Nanobody mutants against a BrnT family toxin

The target was a BrnT family toxin from Treponema, possibly a single domain of it: MTVFSSDDTCEWDSEKNLINIKKHHLSFETASKVFLDPLFLEIPDEEHSETEQRYQGFGNINGIAVVTVFYTERCSDGKERHRLISARGLDPQEKKAYDEFIKSYTGTN

Starting nanobody (both chains numbered sequentially): QVQLQESGGGLVQPGGSLRLSCAASGSVDGILNTGWYRQPPGKQREWVATILRHGYAVYADSVKGRFAISRDNAKNTVYLQMNDLKPEDTAVYYCNALTRSSRSWGQGTQVTVSS

This is the structural model for those sequences.
């Protein structure tokens, strides 16, 4: 069942959200707030873009946690949304790259 | 909503340069990232580069050192400077803008690199 975020910018499958919470301890409602980060960085998700373009994004939620989200785009009833597929914390290589990105912008840790 | 218009494509010899422009209009204050993708003849669209509003840029390995993405916030325009062009850079180049809630694509501009 498709569920919409409270600000109506994202959507997701309710069963995938339950799986993501159990696996990564992160709800899609919480993860959707990553798009509020003005330093949100998107790169393509080339491994999963065979039938539709998928994307991977990186950002900070409420200044507290850095996460990565995997998503695609949907439009229904004239309203565009990011459709979340999965979301998790960063692995060590991702964290290193993200910290270098933040350092280049802010000049500090 | 954001509307995008690419320009600057054309025919160029190997080793040459082109500068692509992506002019944004509409709700431009909501743009998080602007990027360039390209679709070579008979191939899938592939990512080229992305730039954030404040100027941080990332590149695909195939174009690092040859392409430079930049932006002019006063003009709401993103540029792709393409140097040392090769025949494999031949493609339709599309710009793309990501906001919190949506994504917009331009119509594309053709770049052809041949002798």
């Amino acid at each position: 069942m498709t569920v919409f975020s409270s600000d109506d910018t994202c959507e997701w499958d309710s069963e995938k959200n339950l799986i993501n919470i159990k696996k990564h301890h992160l709800s899609f409602e919480t993860a959707s707030k990553v798009f509020l980060d003005p330093l949100f960085l998107e790169i393509p998700d080339e491994e999963h873009s065979e039938t539709e373009q998928r994307y991977q994004g990186f950002g900070n939620i409420n200044g507290i946690a850095v996460v990565t989200v995997f998503y695609t785009e949907r439009c229904s009833d004239g309203k565009e949304r990011h459709r979340l597929i999965s979301a998790r914390g960063l692995d060590p290589q991702e964290k290193k790259a993200y910290d270098e990105f933040i350092k280049s912008y802010t000049g500090t840790n | 909503q954001v509307q995008l218009q690419e320009s600057g494509g054309g025919l160029v010899q190997p080793g040459g340069s082109l500068r692509l422009s992506c002019a944004a209009s509409g709700s431009v204050d909501g743009i998080l990232n602007t990027g360039w993708y390209r679709q070579p003849p008979g191939k899938q669209r592939e990512w080229v580069a992305t730039i954030l509003r404040h100027g941080y840029a990332v590149y695909a390995d195939s174009v690092k050192g040859r392409f430079a993405i930049s932006r002019d916030n006063a003009k709401n325009t993103v540029y792709l400077q393409m140097n040392d062009l090769k025949p494999e850079d031949t493609a339709v180049y599309y710009c793309n803008a990501l906001t919190r809630s949506s994504r917009s694509w331009g119509q594309g501009t053709q770049v052809t690199v041949s002798s």

None of these binders was made or tested, and all structures and binding effects are computed predictions.

Mutant 1. His54Val changed a binder CDR2 residue that lay against target Tyr105. Predicted affinity increased relative to the starting design. Valine kept the Tyr105 contact and also reached target Leu39, so a compact nonpolar side chain probably suited this hydrophobic patch better than imidazole. This mutant became the reference, meaning the best design so far and the basis for further mutations.

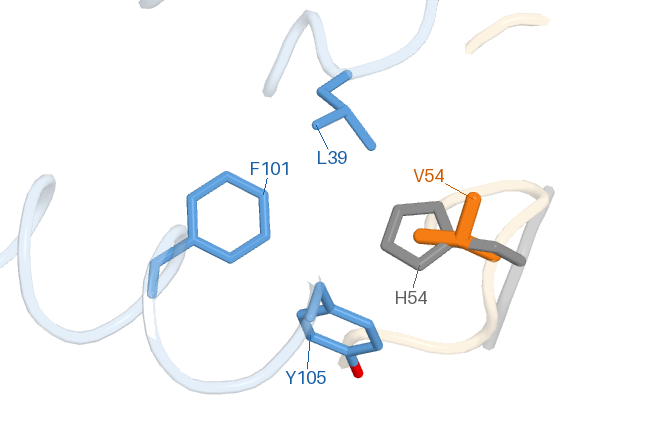
His54Val near target Leu39, Phe101 and Tyr105, with the old side chain gray, the new one orange and target residues blue. Here and below, any dashes link polar atoms that lie close in one sampled model; the text counts only contacts that most of the models share.

Mutant 2. Leu98Asp and Arg103Val were combined in the binder's CDR3. Leu98 had rested on target Phe40 and Glu42, while Arg103 formed salt bridges with target Glu42 and Glu73 and a hydrogen bond to target Tyr55. In silico, affinity declined sharply, and no reliable binding pose emerged. Removing a positive charge and adding a negative one beside the glutamates was plausibly unfavorable, though neither mutation could be blamed alone.

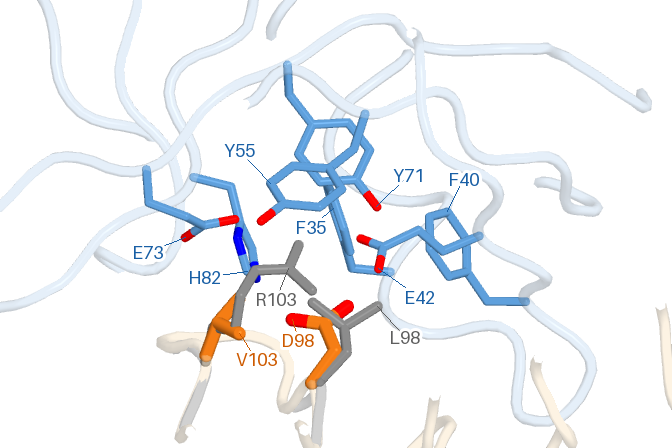
Leu98Asp and Arg103Val overlaid on the earlier design's pose, with target Phe40, Glu42, Tyr55 and Glu73.

Mutant 3. Arg100Ala shortened a binder CDR3 residue that touched target Phe35 and Leu36 and hydrogen-bonded through its backbone to target His82. Put simply, the binder was predicted to stick about as tightly as before. Alanine lost Leu36 but kept Phe35 and the backbone bond, suggesting that the long side chain added little. The reference stayed unchanged.

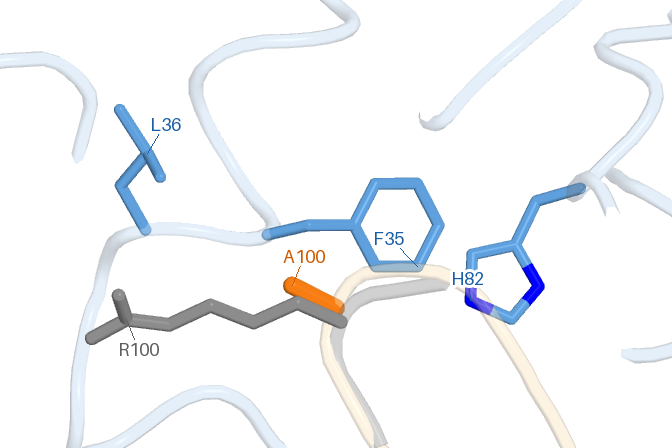
Arg100Ala with target Phe35, Leu36 and His82.

Mutant 4. Gly55Ser and Ser101Gly were introduced together. Binder Gly55 had grazed target Tyr105, and binder Ser101 had contacted target Thr9, with a backbone hydrogen bond to target His82. The mutant was expected to bind more weakly than the reference. Ser55 made no lasting contact, and Gly101 only brushed the target, losing the His82 bond. New links from binder Arg100 to target Asp7 and from binder Arg103 to target Glu80 evidently did not compensate. Moving a glycine from one loop to another may have disturbed either, and the pair was dropped.

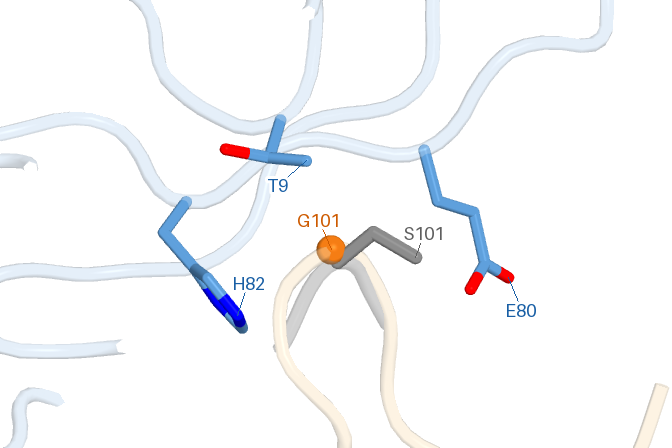
Ser101Gly with target Thr9, Glu80 and His82.

Mutant 5. Thr34Asn and Arg100Lys were paired. Binder Thr34, in CDR1, had no persistent target contact, while Arg100 met target Phe35, Leu36 and His82. Modelled recognition of the target was better. Asn34 also stayed clear of the target, and Lys100 traded Leu36 for target Thr9 while keeping Phe35 and the backbone bond to His82. The gain could have come from lysine's fit or from an indirect effect of Asn34. Both mutations entered the reference.

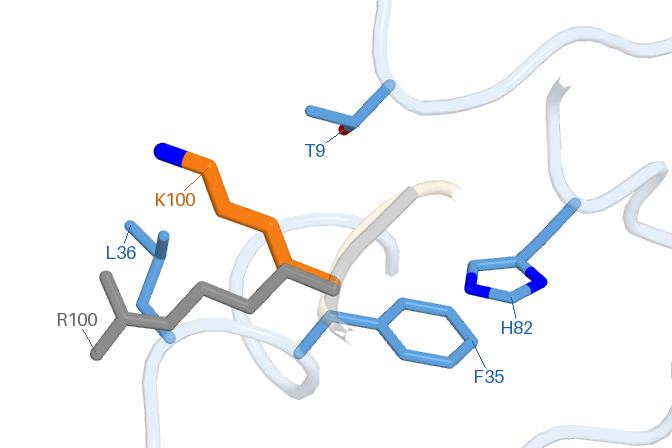
Arg100Lys with target Thr9, Phe35, Leu36 and His82.

Mutant 6. Leu52Asn replaced a binder CDR2 residue nestled against target Leu39, Leu41 and Phe101. With this mutation, the binder was predicted to bind more strongly. Asn52 gave up the packing but hydrogen-bonded to the backbone of target Leu39, and binder Tyr56 gained contact with target Leu41. Even a hydrophobic stretch exposes polar backbone groups, and pairing with one probably helped while the tyrosine covered the nonpolar surface. The mutation was carried forward.

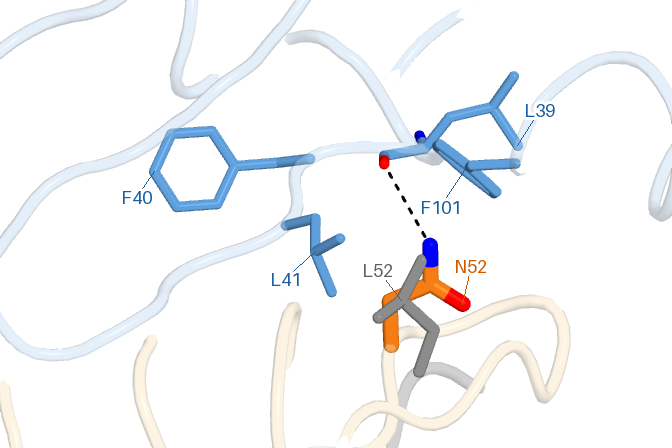
Leu52Asn with target Leu39, Phe40, Leu41 and Phe101.

Mutant 7. Ser101Asp altered a binder residue that now touched target Thr9 and made backbone hydrogen bonds to target Arg81 and His82. Computed affinity roughly matched the reference. Aspartate preserved these contacts and added a salt bridge to target Lys79, whose benefit may have been offset by the cost of shedding water. Serine was retained.

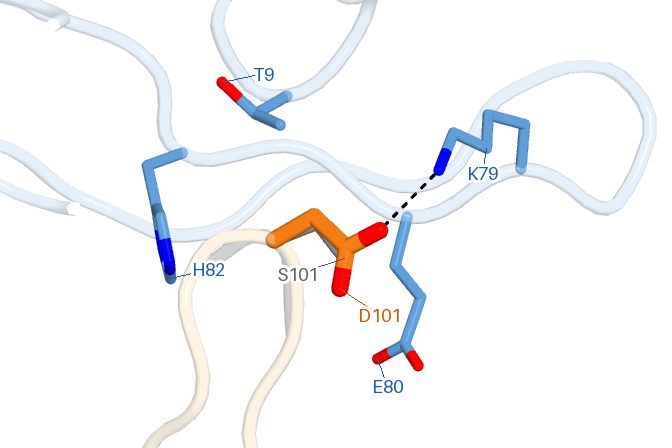
Ser101Asp with target Thr9, Lys79, Glu80 and His82.

Mutant 8. Arg103His replaced the binder arginine that paired with target Glu42 and Glu73 and hydrogen-bonded to target Tyr55. In silico, affinity was on par with the reference. Histidine hydrogen-bonded to both glutamates and still lay against Tyr55. New hydrogen bonds also joined binder Trp47 to target Glu46, and binder Ser102 to target Glu80 and Glu80's neighbor His82. Together these apparently made up for the salt bridges, but the reference kept arginine.

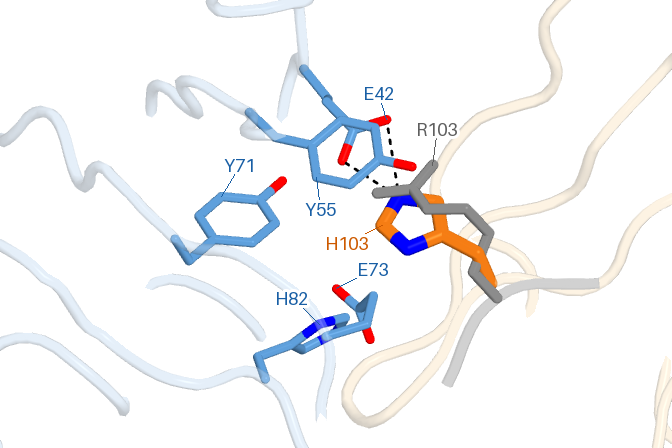
Arg103His with target Glu42, Tyr55, Tyr71, Glu73 and His82.

Mutant 9. Asn33His changed a binder CDR1 residue that hydrogen-bonded to the backbone of target Phe40 and Glu42. The binder was predicted to hold the target less tightly. Histidine lay along target Phe40, Leu41 and Glu42 but kept only the Glu42 bond. Neighboring contacts shifted, with binder Val58 moving from target Leu41 to Ile43 and binder Leu98 from target Glu42 to His82. The ring probably could not reproduce the amide's bridging geometry, and the mutation was discarded.

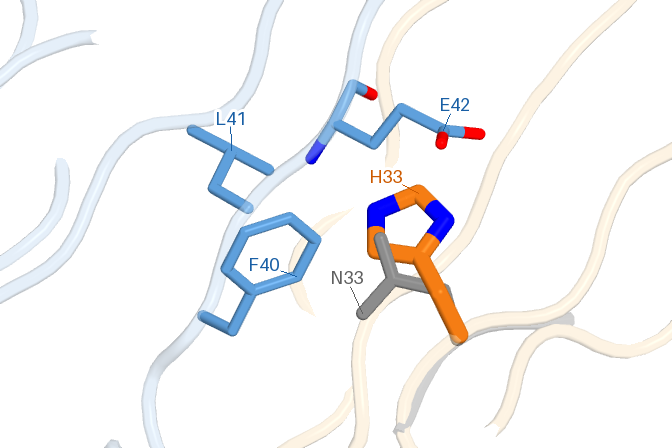
Asn33His with target Phe40, Leu41 and Glu42.

Mutant 10. Leu98Val trimmed the binder side chain resting on target Phe40 and Glu42. Binding was expected to remain level with the reference. Valine only skimmed target Glu42 and His82, while binder Trp47 picked up target Ile43. Leucine's packing therefore seemed dispensable, although nothing favored replacing it.

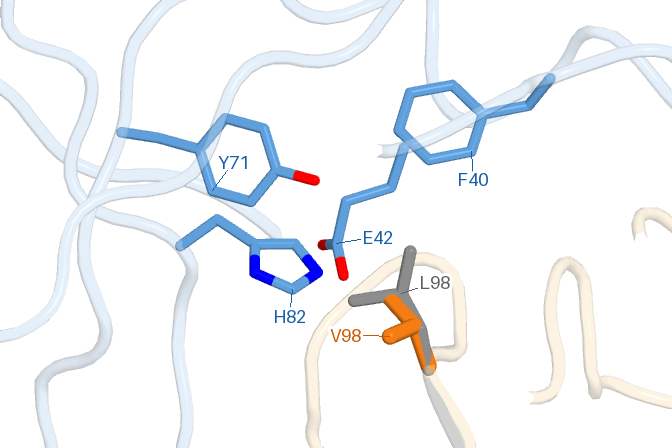
Leu98Val with target Phe40, Glu42, Tyr71 and His82.

Mutant 11. Ser102Ala removed the hydroxyl from a binder CDR3 residue beside target Glu80. Predicted recognition of the target was intact. Alanine made the same contact, so the hydroxyl probably contributed little. The reference was left as it was.

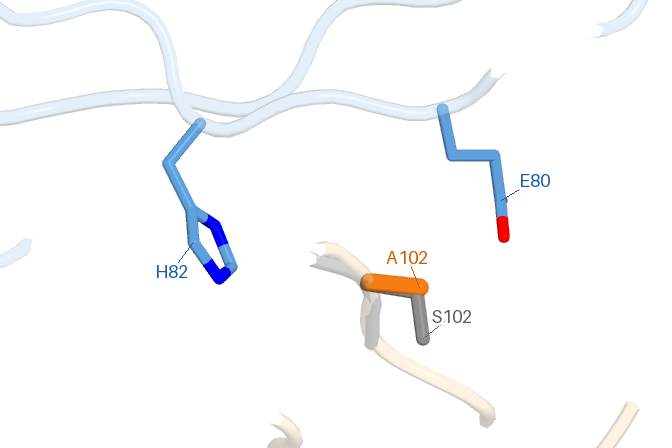
Ser102Ala with target Glu80 and His82.

Mutant 12. Asn33Tyr and Arg53Phe placed aromatic rings in the binder's CDR1 and CDR2. Asn33 had bonded to the backbone of target Phe40 and Glu42, and Arg53 had leaned on target Pro38. The mutant was predicted to bind far less strongly, and it could not be placed on the target with confidence. A bulky ring at position 33 may have disrupted the backbone bonds, consistent with the histidine result, but Arg53Phe could also have contributed. Neither was kept.

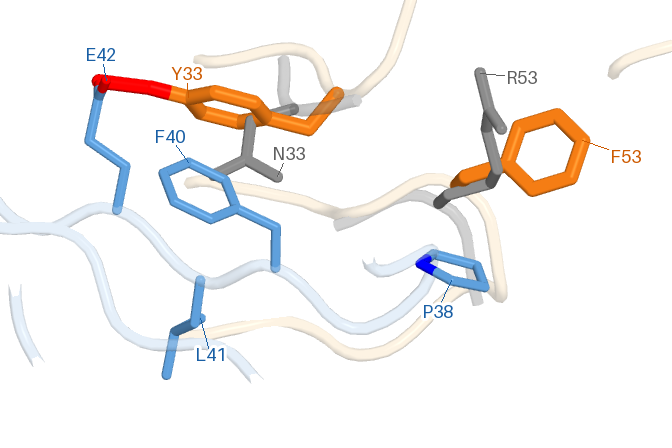
Asn33Tyr and Arg53Phe with target Pro38, Phe40, Leu41 and Glu42.

Mutant 13. Leu98Thr put a small polar residue where the binder's leucine met target Phe40 and Glu42. Computed affinity was comparable to the reference. Threonine lost Phe40 but hydrogen-bonded to Glu42, while binder Asn33 and Trp47 gained contact with target Leu41 and Ile43, respectively. As with valine, the site seemed to accept a smaller uncharged residue. Leucine stayed.

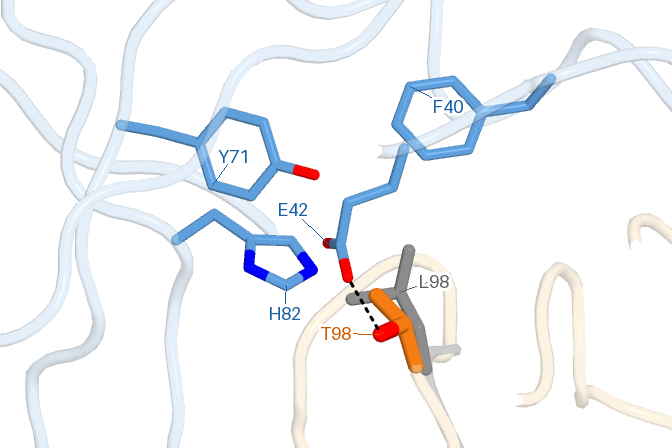
Leu98Thr with target Phe40, Glu42, Tyr71 and His82.

Mutant 14. Arg103Tyr exchanged the binder's partner for target Glu42, Glu73 and Tyr55 for a phenol ring. In silico, affinity fell far below the reference. Tyrosine touched all of these and target His82, but hydrogen-bonded only to Glu42. Unlike arginine and histidine, it offered Glu73 no polar partner, and covering an unpaired carboxylate was probably costly. The mutation was dropped.

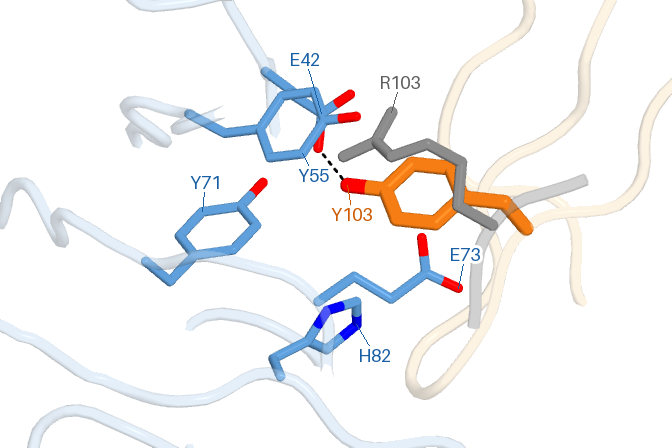
Arg103Tyr with target Glu42, Tyr55, Tyr71, Glu73 and His82.

Mutant 15. Tyr56Val and Arg103Ala shortened two binder side chains. Tyr56 had covered target Leu41 and Phe101, and Arg103 had engaged target Glu42, Glu73 and Tyr55. The binder was predicted to stick much less tightly. Val56 kept only Phe101 and Ala103 merely rested against Glu73, although binder Leu98 and Ser102 gained contacts with target His82. Losing the bonds to the glutamates was a likely cause, but lost aromatic packing may also have mattered. Both mutations were discarded.

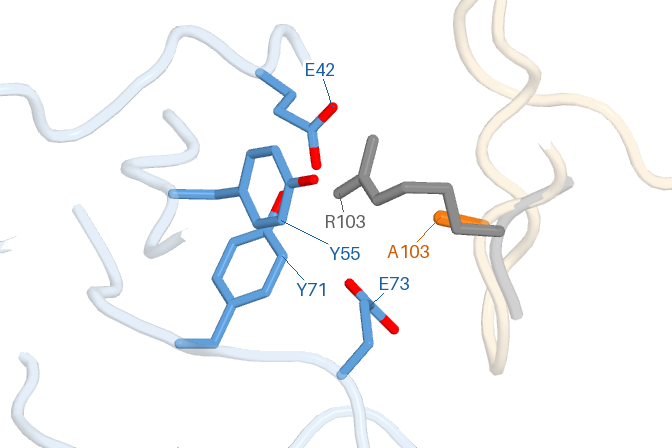
Arg103Ala with target Glu42, Tyr55, Tyr71 and Glu73.

Mutant 16. Leu32Val and Thr99His were combined. Binder Leu32 had sat against target Phe35 and Phe40, and the backbone of binder Thr99 had bonded to target His82. Much weaker binding than the reference was expected. Val32 scarcely reached Phe40, and His99 had no stable contact. Binder Ser101 lost its backbone pairing with target Arg81 and bonded to Glu80 instead, while binder Leu98 and Lys100 lost target Glu42 and Thr9, respectively. Poorer hydrophobic packing, a displaced CDR3 or both could explain the result, and the pair was dropped.

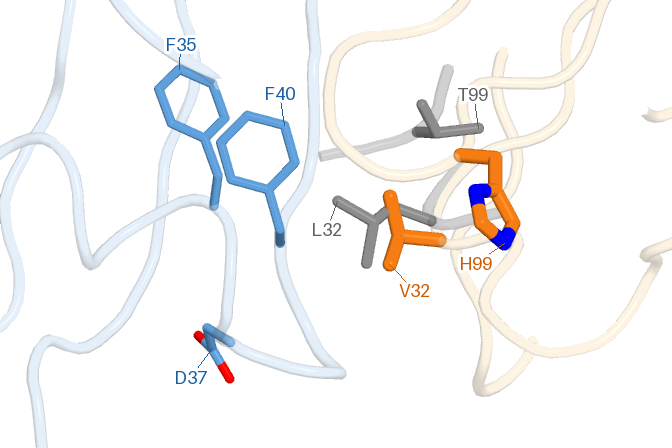
Leu32Val and Thr99His with target Phe35, Asp37 and Phe40.

Mutant 17. Tyr56Phe removed the hydroxyl from the binder ring lying on target Leu41 and Phe101. Modelled recognition of the target was essentially unchanged. Phenylalanine kept both contacts, suggesting that the ring did the work. Tyrosine was retained.

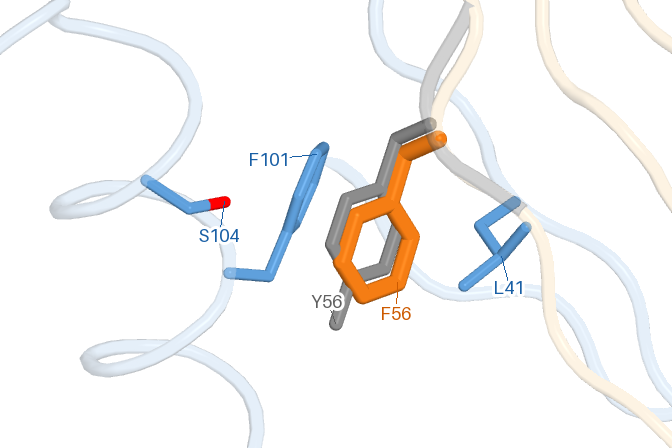
Tyr56Phe with target Leu41, Phe101 and Ser104.

The best design overall was mutant 6, carrying Thr34Asn, Leu52Asn, His54Val and Arg100Lys. Its interface was modelled with confidence, and it was predicted to bind far better than the starting nanobody.

Final sequence: QVQLQESGGGLVQPGGSLRLSCAASGSVDGILNNGWYRQPPGKQREWVATINRVGYAVYADSVKGRFAISRDNAKNTVYLQMNDLKPEDTAVYYCNALTKSSRSWGQGTQVTVSS

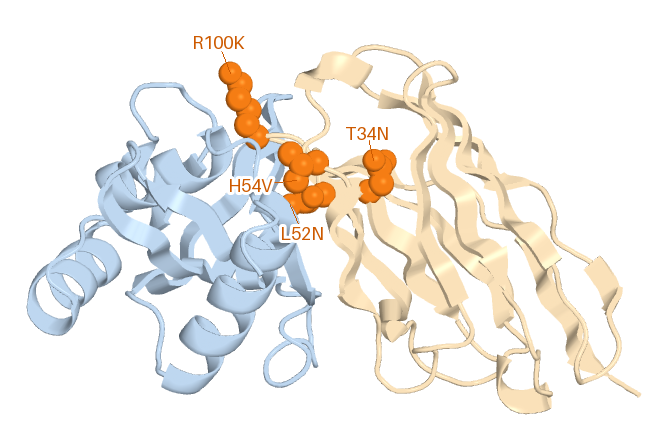
The final complex, with the target pale blue, the binder pale orange and side chains that differ from the start as orange spheres.

The predictions favored a binder that satisfied the target's backbone from Leu39 to Glu42, with small amides at binder positions 33 and 52. Around these bonds, they favored nonpolar cover: binder Val54 on target Leu39 and Tyr105, tyrosine or phenylalanine at binder position 56 on target Leu41 and Phe101, and probably binder Leu32 on target Phe35 and Phe40.

In CDR3, the favored designs had arginine or histidine at position 103, bonding to both target Glu42 and Glu73, and kept the backbone of binder residues 99 to 101 paired with target Arg81 and His82. Side chains were more forgiving at binder positions 98 (leucine, valine or threonine), 100 (lysine, arginine or alanine), 101 (serine or aspartate) and 102 (serine or alanine). Lys100 improved the prediction only as tested together with Asn34.

The predictions argued against rings at binder position 33 and against residues at 103 that left either glutamate unpaired. Aspartate at 98, histidine at 99, glycine at 101 and shorter side chains at 32 or 56 were also suspect, though each appeared only alongside another mutation.